# Shaping a minibinder against a PABS domain protein

The target is a eukaryotic PABS domain-containing protein, possibly a single domain of it.

Target sequence: MWPGQAMTLKVNQILHHEKSKYQDVLVFESSDHGTVLVLDNVIQCTERDEFSYQEMITHLAMNSHPNPKSVLVIGGGDGGVLREVVKHDTVESAILCDIDEAVIRVSKKYLPGMSISFQHPSVQTHIGDGFKFLADRKNEFDVIITDSSDPEGPAETLFQKPYFELLFGALKEGGVITTQGCTHCPSSFTL

Its binding site pairs a helix face with an exposed strand edge. The binder has 64 residues, with one helix and four strands.

Starting binder: MSLFEKVLEVVEEYLVKKGKYELLEVSEDDDDDDISYLYLKDKNGRKWVVEISDKGFIKVKFEN

Backbone model:
Amino acid sequence: MWPGQAMTLKVNQILHHEKSKYQDVLVFESSDHGTVLVLDNVIQCTERDEFSYQEMITHLAMNSHPNPKSVLVIGGGDGGVLREVVKHDTVESAILCDIDEAVIRVSKKYLPGMSISFQHPSVQTHIGDGFKFLADRKNEFDVIITDSSDPEGPAETLFQKPYFELLFGALKEGGVITTQGCTHCPSSFTL
Amino acid sequence: MSLFEKVLEVVEEYLVKKGKYELLEVSEDDDDDDISYLYLKDKNGRKWVVEISDKGFIKVKFEN
Repeated sequence: MWPGQAMTLKVNQILHHEKSKYQDVLVFESSDHGTVLVLDNVIQCTERDEFSYQEMITHLAMNSHPNPKSVLVIGGGDGGVLREVVKHDTVESAILCDIDEAVIRVSKKYLPGMSISFQHPSVQTHIGDGFKFLADRKNEFDVIITDSSDPEGPAETLFQKPYFELLFGALKEGGVITTQGCTHCPSSFTL
Repeated sequence: MSLFEKVLEVVEEYLVKKGKYELLEVSEDDDDDDISYLYLKDKNGRKWVVEISDKGFIKVKFEN
């Protein structure tokens, strides 16, 4: 059962629609969930519901690590996870790596409650492929938070195992990886 | 403390005690002692599964 698939969002107004190099980016105002970000027709977040998911995936790892100083966020270009990361005063460096600059740019314009995080002095943004970003980094991060959520899917056999090996290689001793599981916002909406 | 014990403490002190979530069940995989599960419910009635591996991996998802 997919709980998010039982919910339909009503679109009050389209705020932005753009085809980036990587994906279709849609932002709309919903009747009941505030501003909604959609990538390739999949709802990524809503203003109403993003907070509890961002808190869960971020703070379980951050509070389970004794002293997280260096944090990597892969994906999460809306800035929500990054916002929760920088709430921890132990953080000296937080890097967000997202392949699609359009997601960050659009989120800065339409999702300020999440994207304010990009202005934090500890934050660096890297636009690029997460796999390539990790290839040269060993024993560097205390916490890694990633949106690679389904290691058991059909694509897993070619890309997921090398990716997880890179993730664990990039961790410092005692480091923690948190993955965003199937993030199922509602899969349908009415324009 | 194991990662599981650290995560459970975080859940109890920061999520449950503060009224944000209800802890429904704690279980371990009978075939793999390195993997544990926490089952939670949030204020909106959504159910969550937190999977913890003592290898340093946490997976957060909605319950199937």

Initially, binder strand 4 forms backbone hydrogen bonds with target Ile177, Thr179 and Gly181, while the binder's helix and sheet cover target Met56 and Leu60.

All structures and outcomes here are computed, with no lab measurement. Each candidate makes swaps in the parent, the best design so far, and only an improvement is carried forward.

## Candidate 1

Is p.Val7Asn bad news for predicted binding?

Yes, it is. On the binder helix, Val7 only grazes target Leu60 and Ser64. Asn7 rests against Leu60 and hydrogen-bonds to Ser64, but that bond may not repay the cost of placing a polar amide beside a leucine.

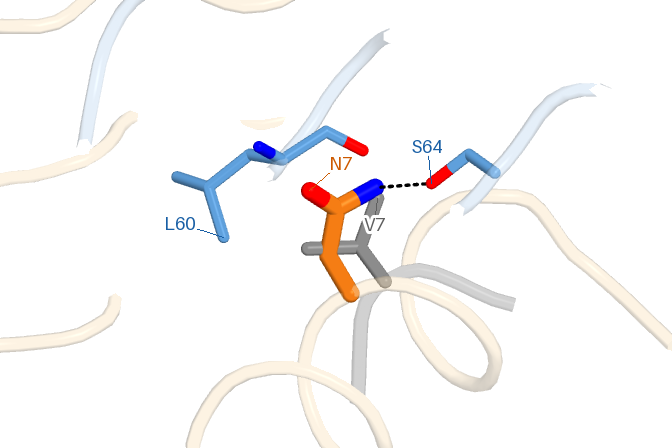
The p.Val7Asn swap near target Leu60 and Ser64, with the old side chain gray, the new one orange and target residues blue. In every panel, a dashed line is a polar contact in that particular model; some don't hold up in repeat predictions, and the text doesn't count them.

## Candidate 2

Would p.Val11Ile + p.Val60Ile be expected to mature affinity?

No, predicted affinity stays flat. Binder Ile11 firms up a marginal helix contact with target Leu60. On strand 4, Ile60 keeps valine's contacts and adds target Thr178. Both sites seem to tolerate a larger hydrophobic group.

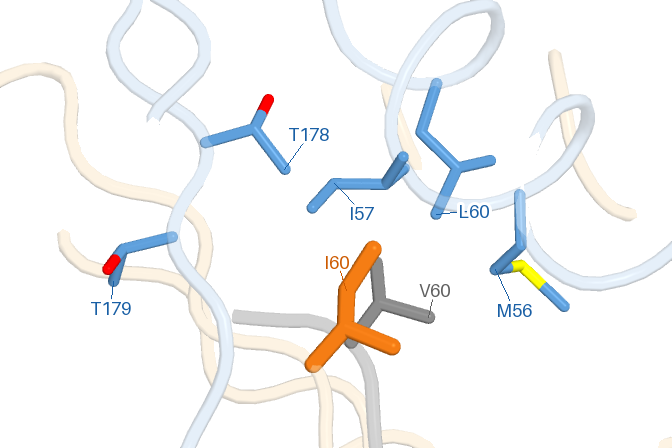
The p.Val60Ile swap beside target Met56, Ile57 and Thr178.

## Candidate 3

What consequence does p.Lys59Met have for modelled binding?

It becomes stronger, making this the new parent. Both side chains lie against target Thr179 and Gly181 from strand 4, but the binder shifts and its Ile58 reaches target Leu60. An uncharged, flexible chain probably suits this spot better than lysine, which has no salt bridge to the target.

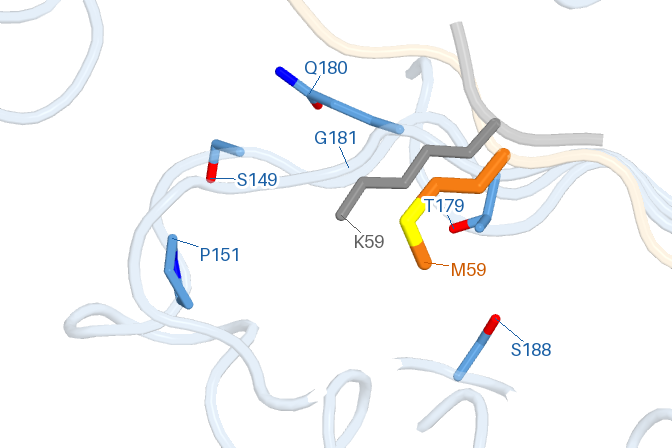
The p.Lys59Met swap beside target Thr179 and Gly181.

## Candidate 4

May I ask whether p.Val10Thr is bad news for binding?

Yes, predicted binding weakens. On the binder helix, Thr10 meets target Leu60 and Asn63 just as valine does. A hydroxyl replaces a methyl, and contacts are even gained elsewhere, so the contacts do not explain the loss.

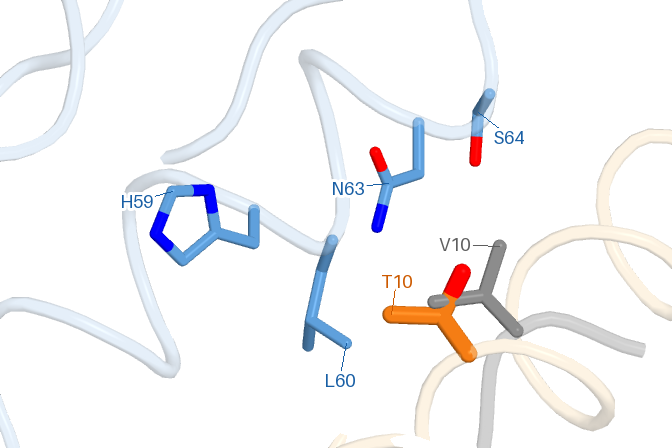
The p.Val10Thr swap near target Leu60 and Asn63.

## Candidate 5

Would p.Leu15Phe + p.Phe57Leu count as affinity-maturing?

Yes, predicted affinity improves, and both swaps enter the parent. Binder Phe15 extends the helix's reach from target Met56 to Glu55 and Leu60 as well. On strand 4, Leu57 retains only target Phe164 and Ile177 from phenylalanine's broad footprint. Binder Lys20 also regains a salt bridge to target Glu55. Better coverage of the target helix may be responsible, but neither swap is tested alone.

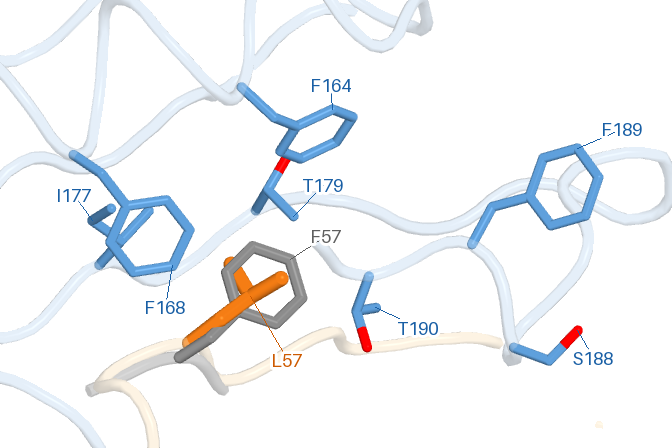
The p.Phe57Leu swap among target Phe164, Phe168 and Ile177.

## Candidate 6

What does p.Leu57Ile do to predicted binding?

It weakens it. Binder Ile57 keeps target Ile177 but trades Phe164 for Phe168. Branching next to the backbone may fit this hydrophobic patch less well than leucine's shape.

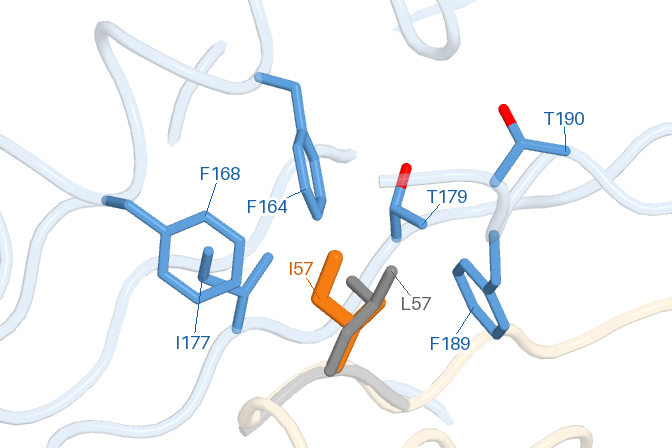
The p.Leu57Ile swap beside target Phe164, Phe168 and Ile177.

## Candidate 7

Is p.Lys20Ser + p.Asn44Trp + p.Glu51Asp + p.Phe62Leu bad news for binding?

Yes, predicted binding is far weaker. In the binder's loops, Ser20 forfeits the salt bridge to target Glu55, while Trp44 gains packing and a hydrogen bond with target Asp49. Binder strand residues Asp51 and Leu62 make only glancing contact. The binder shifts, and its Gly56 loses the backbone bond to target Ile177. The lost interactions plausibly outweigh the gains, though no single swap can be blamed.

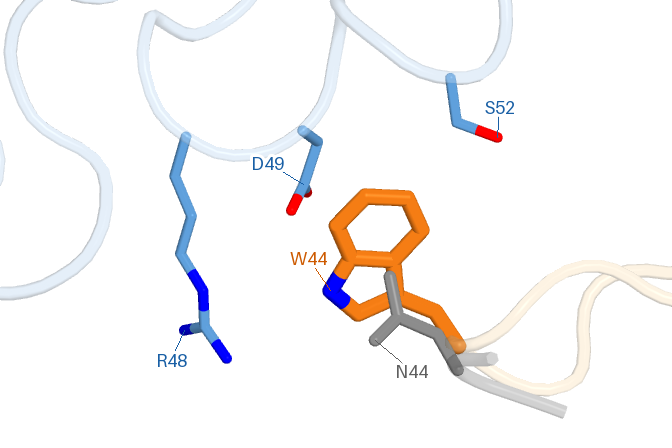
The p.Asn44Trp swap near target Arg48, Asp49 and Ser52.

## Candidate 8

Would p.Lys61Glu be considered affinity-maturing?

No, computed affinity is about the same. Either side chain on strand 4 touches target Gly181 without forming a salt bridge to the target, which suggests that charge matters little here.

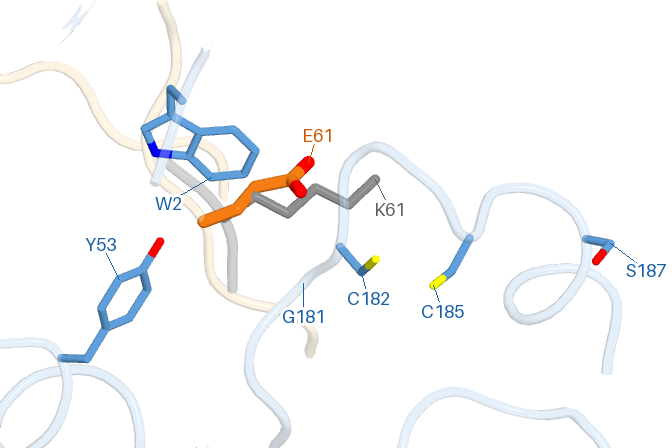
The p.Lys61Glu swap beside target Gly181 and Cys182.

## Candidate 9

What consequence does p.Tyr21Glu + p.Glu51His + p.Ile58Val + p.Phe62Tyr have for binding?

Predicted binding becomes much weaker. On binder strand 1, Glu21 still meets target Met56 but loses tyrosine's hydrogen bonds to Ser52. Binder Val58 gives up isoleucine's packing with target Leu60, Ala61, Val176 and Thr178, plus its backbone bonds to Ile177 and Thr179. Binder His51 and Tyr62 hardly engage. Loosened strand pairing is a likely cause, although the swaps are not separated.

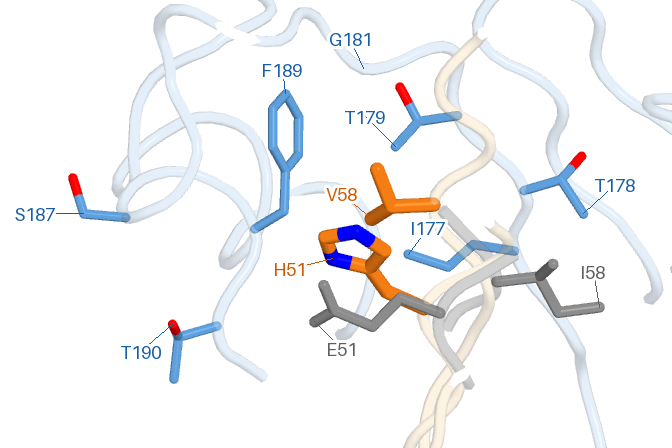
The p.Ile58Val + p.Glu51His swaps with target Ile177, Thr178, Thr179 and Thr190.

## Candidate 10

Does p.Leu3Val + p.Lys6Leu + p.Val7Ala + p.Val10Glu spell bad news for binding?

Yes, the prediction is far worse. In the parent, these helix positions face target Val176, Ser64, Leu60 and Asn63. The altered binder cannot be placed reliably, so its contacts are unknown. Shrinking hydrophobic side chains while bringing a charge toward target Leu60 may spoil this face.

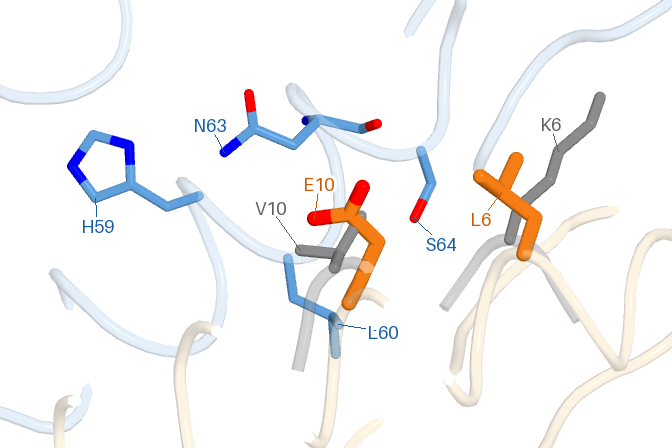
The p.Val10Glu + p.Lys6Leu swaps with target Leu60, Asn63 and Ser64.

## Candidate 11

Would p.Val10Thr mature affinity in the current parent?

No, predicted affinity stays level. Binder Thr10 again preserves contact with target Leu60 and Asn63. Binder Lys6 gains a hydrogen bond to the backbone of target Ser64, while binder Met59 leaves target Gly181. Since this swap hurts in candidate 4, its effect appears to depend on the surrounding sequence.

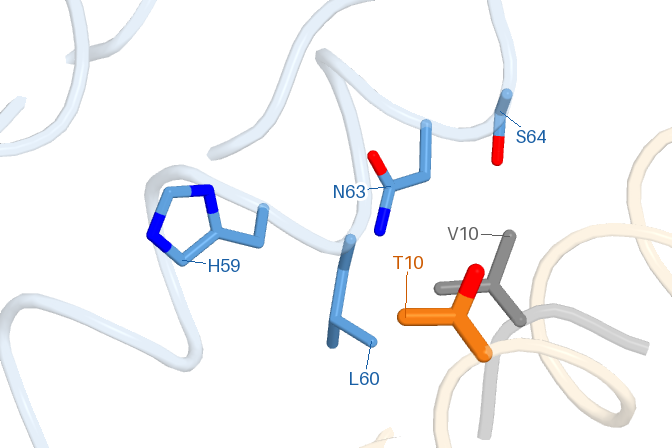
The p.Val10Thr swap beside target His59, Leu60 and Asn63.

## Candidate 12

How does p.Leu57Met affect modelled binding?

It becomes weaker. Binder Met57 keeps leucine's contacts with target Phe164 and Ile177 and adds Phe168, Thr179 and Phe189. The wider footprint does not explain the decline; restraining a more flexible chain may carry a cost.

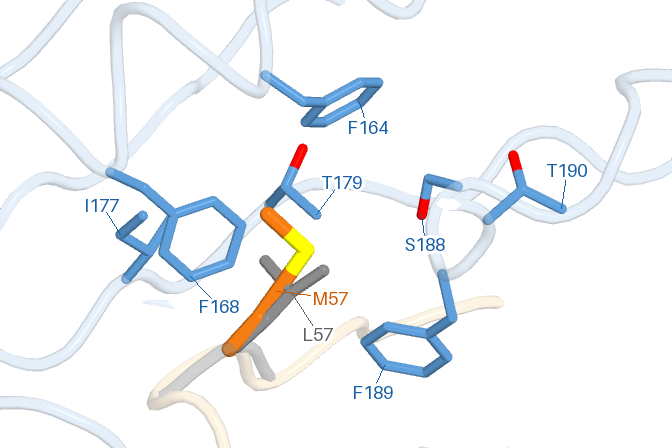
The p.Leu57Met swap among target Phe164, Phe168, Ile177 and Phe189.

## Candidate 13

Is p.Tyr21His + p.Ile35Val + p.Arg46Lys + p.Val50Ala bad news for binding?

Yes, predicted binding falls sharply. All these swaps lie in the binder's sheet. His21 keeps target Met56 but loses the hydrogen bonds to Ser52, and Ala50 scarcely reaches target Leu60, which valine covers. Val35 picks up target Phe189, while Lys46, like arginine, has no lasting contact. Thinner hydrophobic cover over the target helix could explain the combined loss.

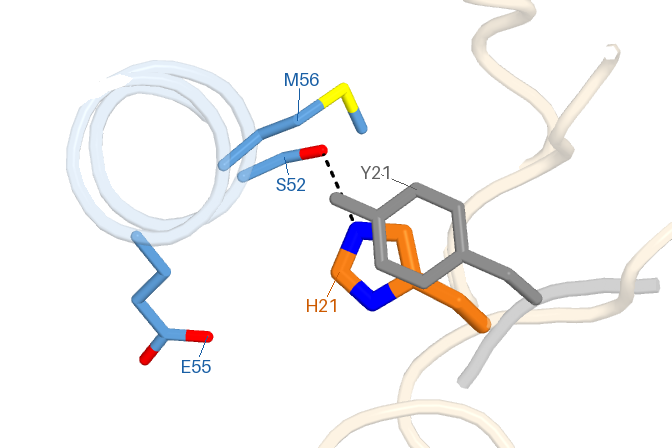
The p.Tyr21His swap near target Ser52, Glu55 and Met56.

## Candidate 14

Would p.Met59His be an affinity-maturing swap?

No, it erodes predicted affinity. Binder His59 keeps target Thr179, exchanges Gly181 for Gln180 and Ser187, and hydrogen-bonds to the Ser187 backbone. With both lysine and histidine trailing methionine, this position seems to prefer a nonpolar chain.

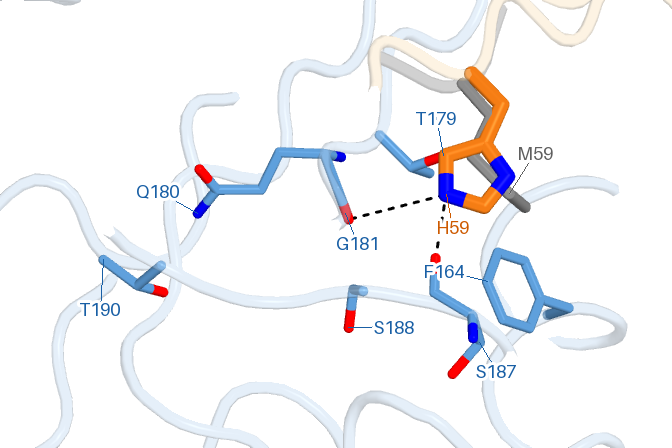
The p.Met59His swap beside target Thr179, Gln180 and Ser187.

## Candidate 15

What consequence does p.Val10Thr + p.Tyr21Phe + p.Asn44Tyr + p.Glu51Arg have for binding?

Predicted binding becomes stronger, and this becomes the parent. Binder Thr10 retains valine's contacts. Binder Phe21 stays on target Met56 without bonding to Ser52, so those hydrogen bonds appear dispensable. Binder Tyr44 only brushes target Asp49, as asparagine does, and Arg51 skims target Phe189 and Leu191 instead of Thr190. Elsewhere, binder Lys6 bonds to target Ser64, and binder Val7 replaces Phe15 against target Leu60. These mixed changes single out no swap as the cause.

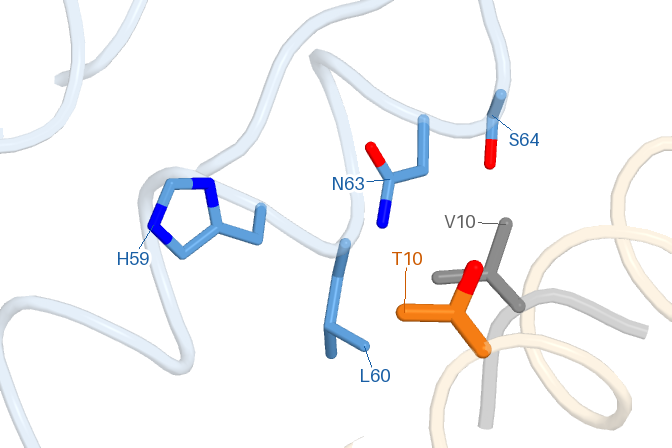
The p.Val10Thr swap near target Leu60, Asn63 and Ser64.

## Candidate 16

May I ask whether p.Lys6Tyr + p.Arg46Glu + p.Lys55Glu + p.Val60Ala is bad news for binding?

Yes, predicted binding is far poorer, and no dependable arrangement of the complex emerges. In the parent, Lys6 bonds to target Ser64, Arg46 grazes target Trp2 and Asp49, loop residue Lys55 meets target Leu191, and Val60 covers target Met56 and Ile57. Lost packing at binder position 60 and added negative charge could both contribute.

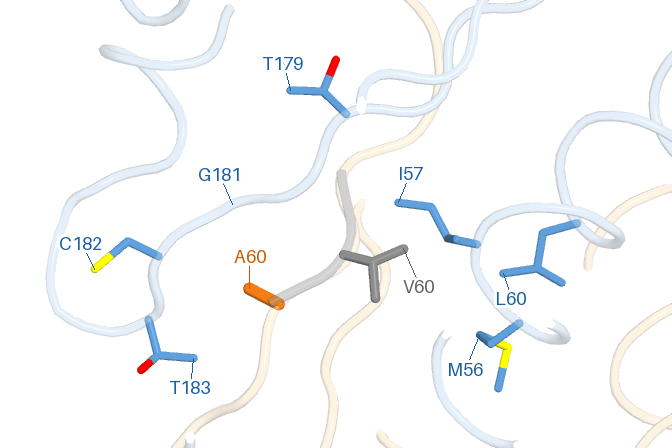
The p.Val60Ala swap with target Met56, Ile57, Thr179 and Gly181.

## Candidate 17

Would p.Ser53Phe + p.Lys61Glu be expected to mature affinity?

No, modelled affinity is essentially flat. On binder strand 3, Phe53 settles against target Phe189, whereas serine only skims Leu191. Binder Glu61 keeps target Gly181 and adds a hydrogen bond to the Cys182 backbone. Extra contacts with this target loop seem to offer little.

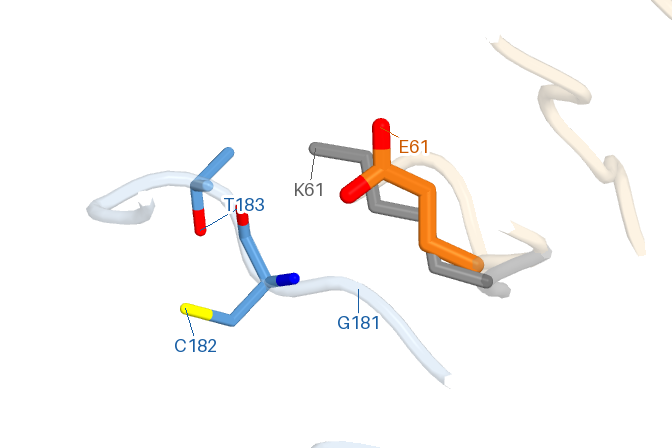
The p.Lys61Glu swap beside target Gly181, Cys182 and Thr183.

## What this target wants from a binder

Candidate 15 is the best design, with predicted binding far better than at the start. It carries p.Val10Thr + p.Leu15Phe + p.Tyr21Phe + p.Asn44Tyr + p.Glu51Arg + p.Phe57Leu + p.Lys59Met.

Final binder: MSLFEKVLETVEEYFVKKGKFELLEVSEDDDDDDISYLYLKDKYGRKWVVRISDKGLIMVKFEN

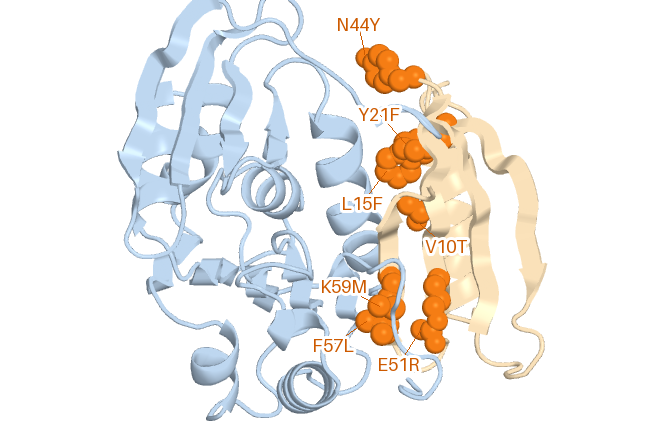
The final complex, with the target pale blue, the binder pale orange and side chains that differ from the start as orange spheres.

The predictions favor a binder strand paired with the target through Gly56, Ile58 and Val60. Along that strand, they favor leucine over isoleucine or methionine at 57, and methionine over lysine or histidine at 59. Position 60 accepts valine or isoleucine, and 61 accepts either charge.

They also favor hydrophobic cover over target Met56 and Leu60, supplied by binder Val7, Phe15, Phe21, Trp48 and Val50, with binder Lys20 pairing with target Glu55. They disfavor asparagine at binder position 7. On the less certain evidence of combined swaps, they also disfavor shrinking positions 50, 58 or 60, placing glutamate at 10 or 21, and removing the Lys20 salt bridge. Added contacts alone are a poor guide to predicted improvement.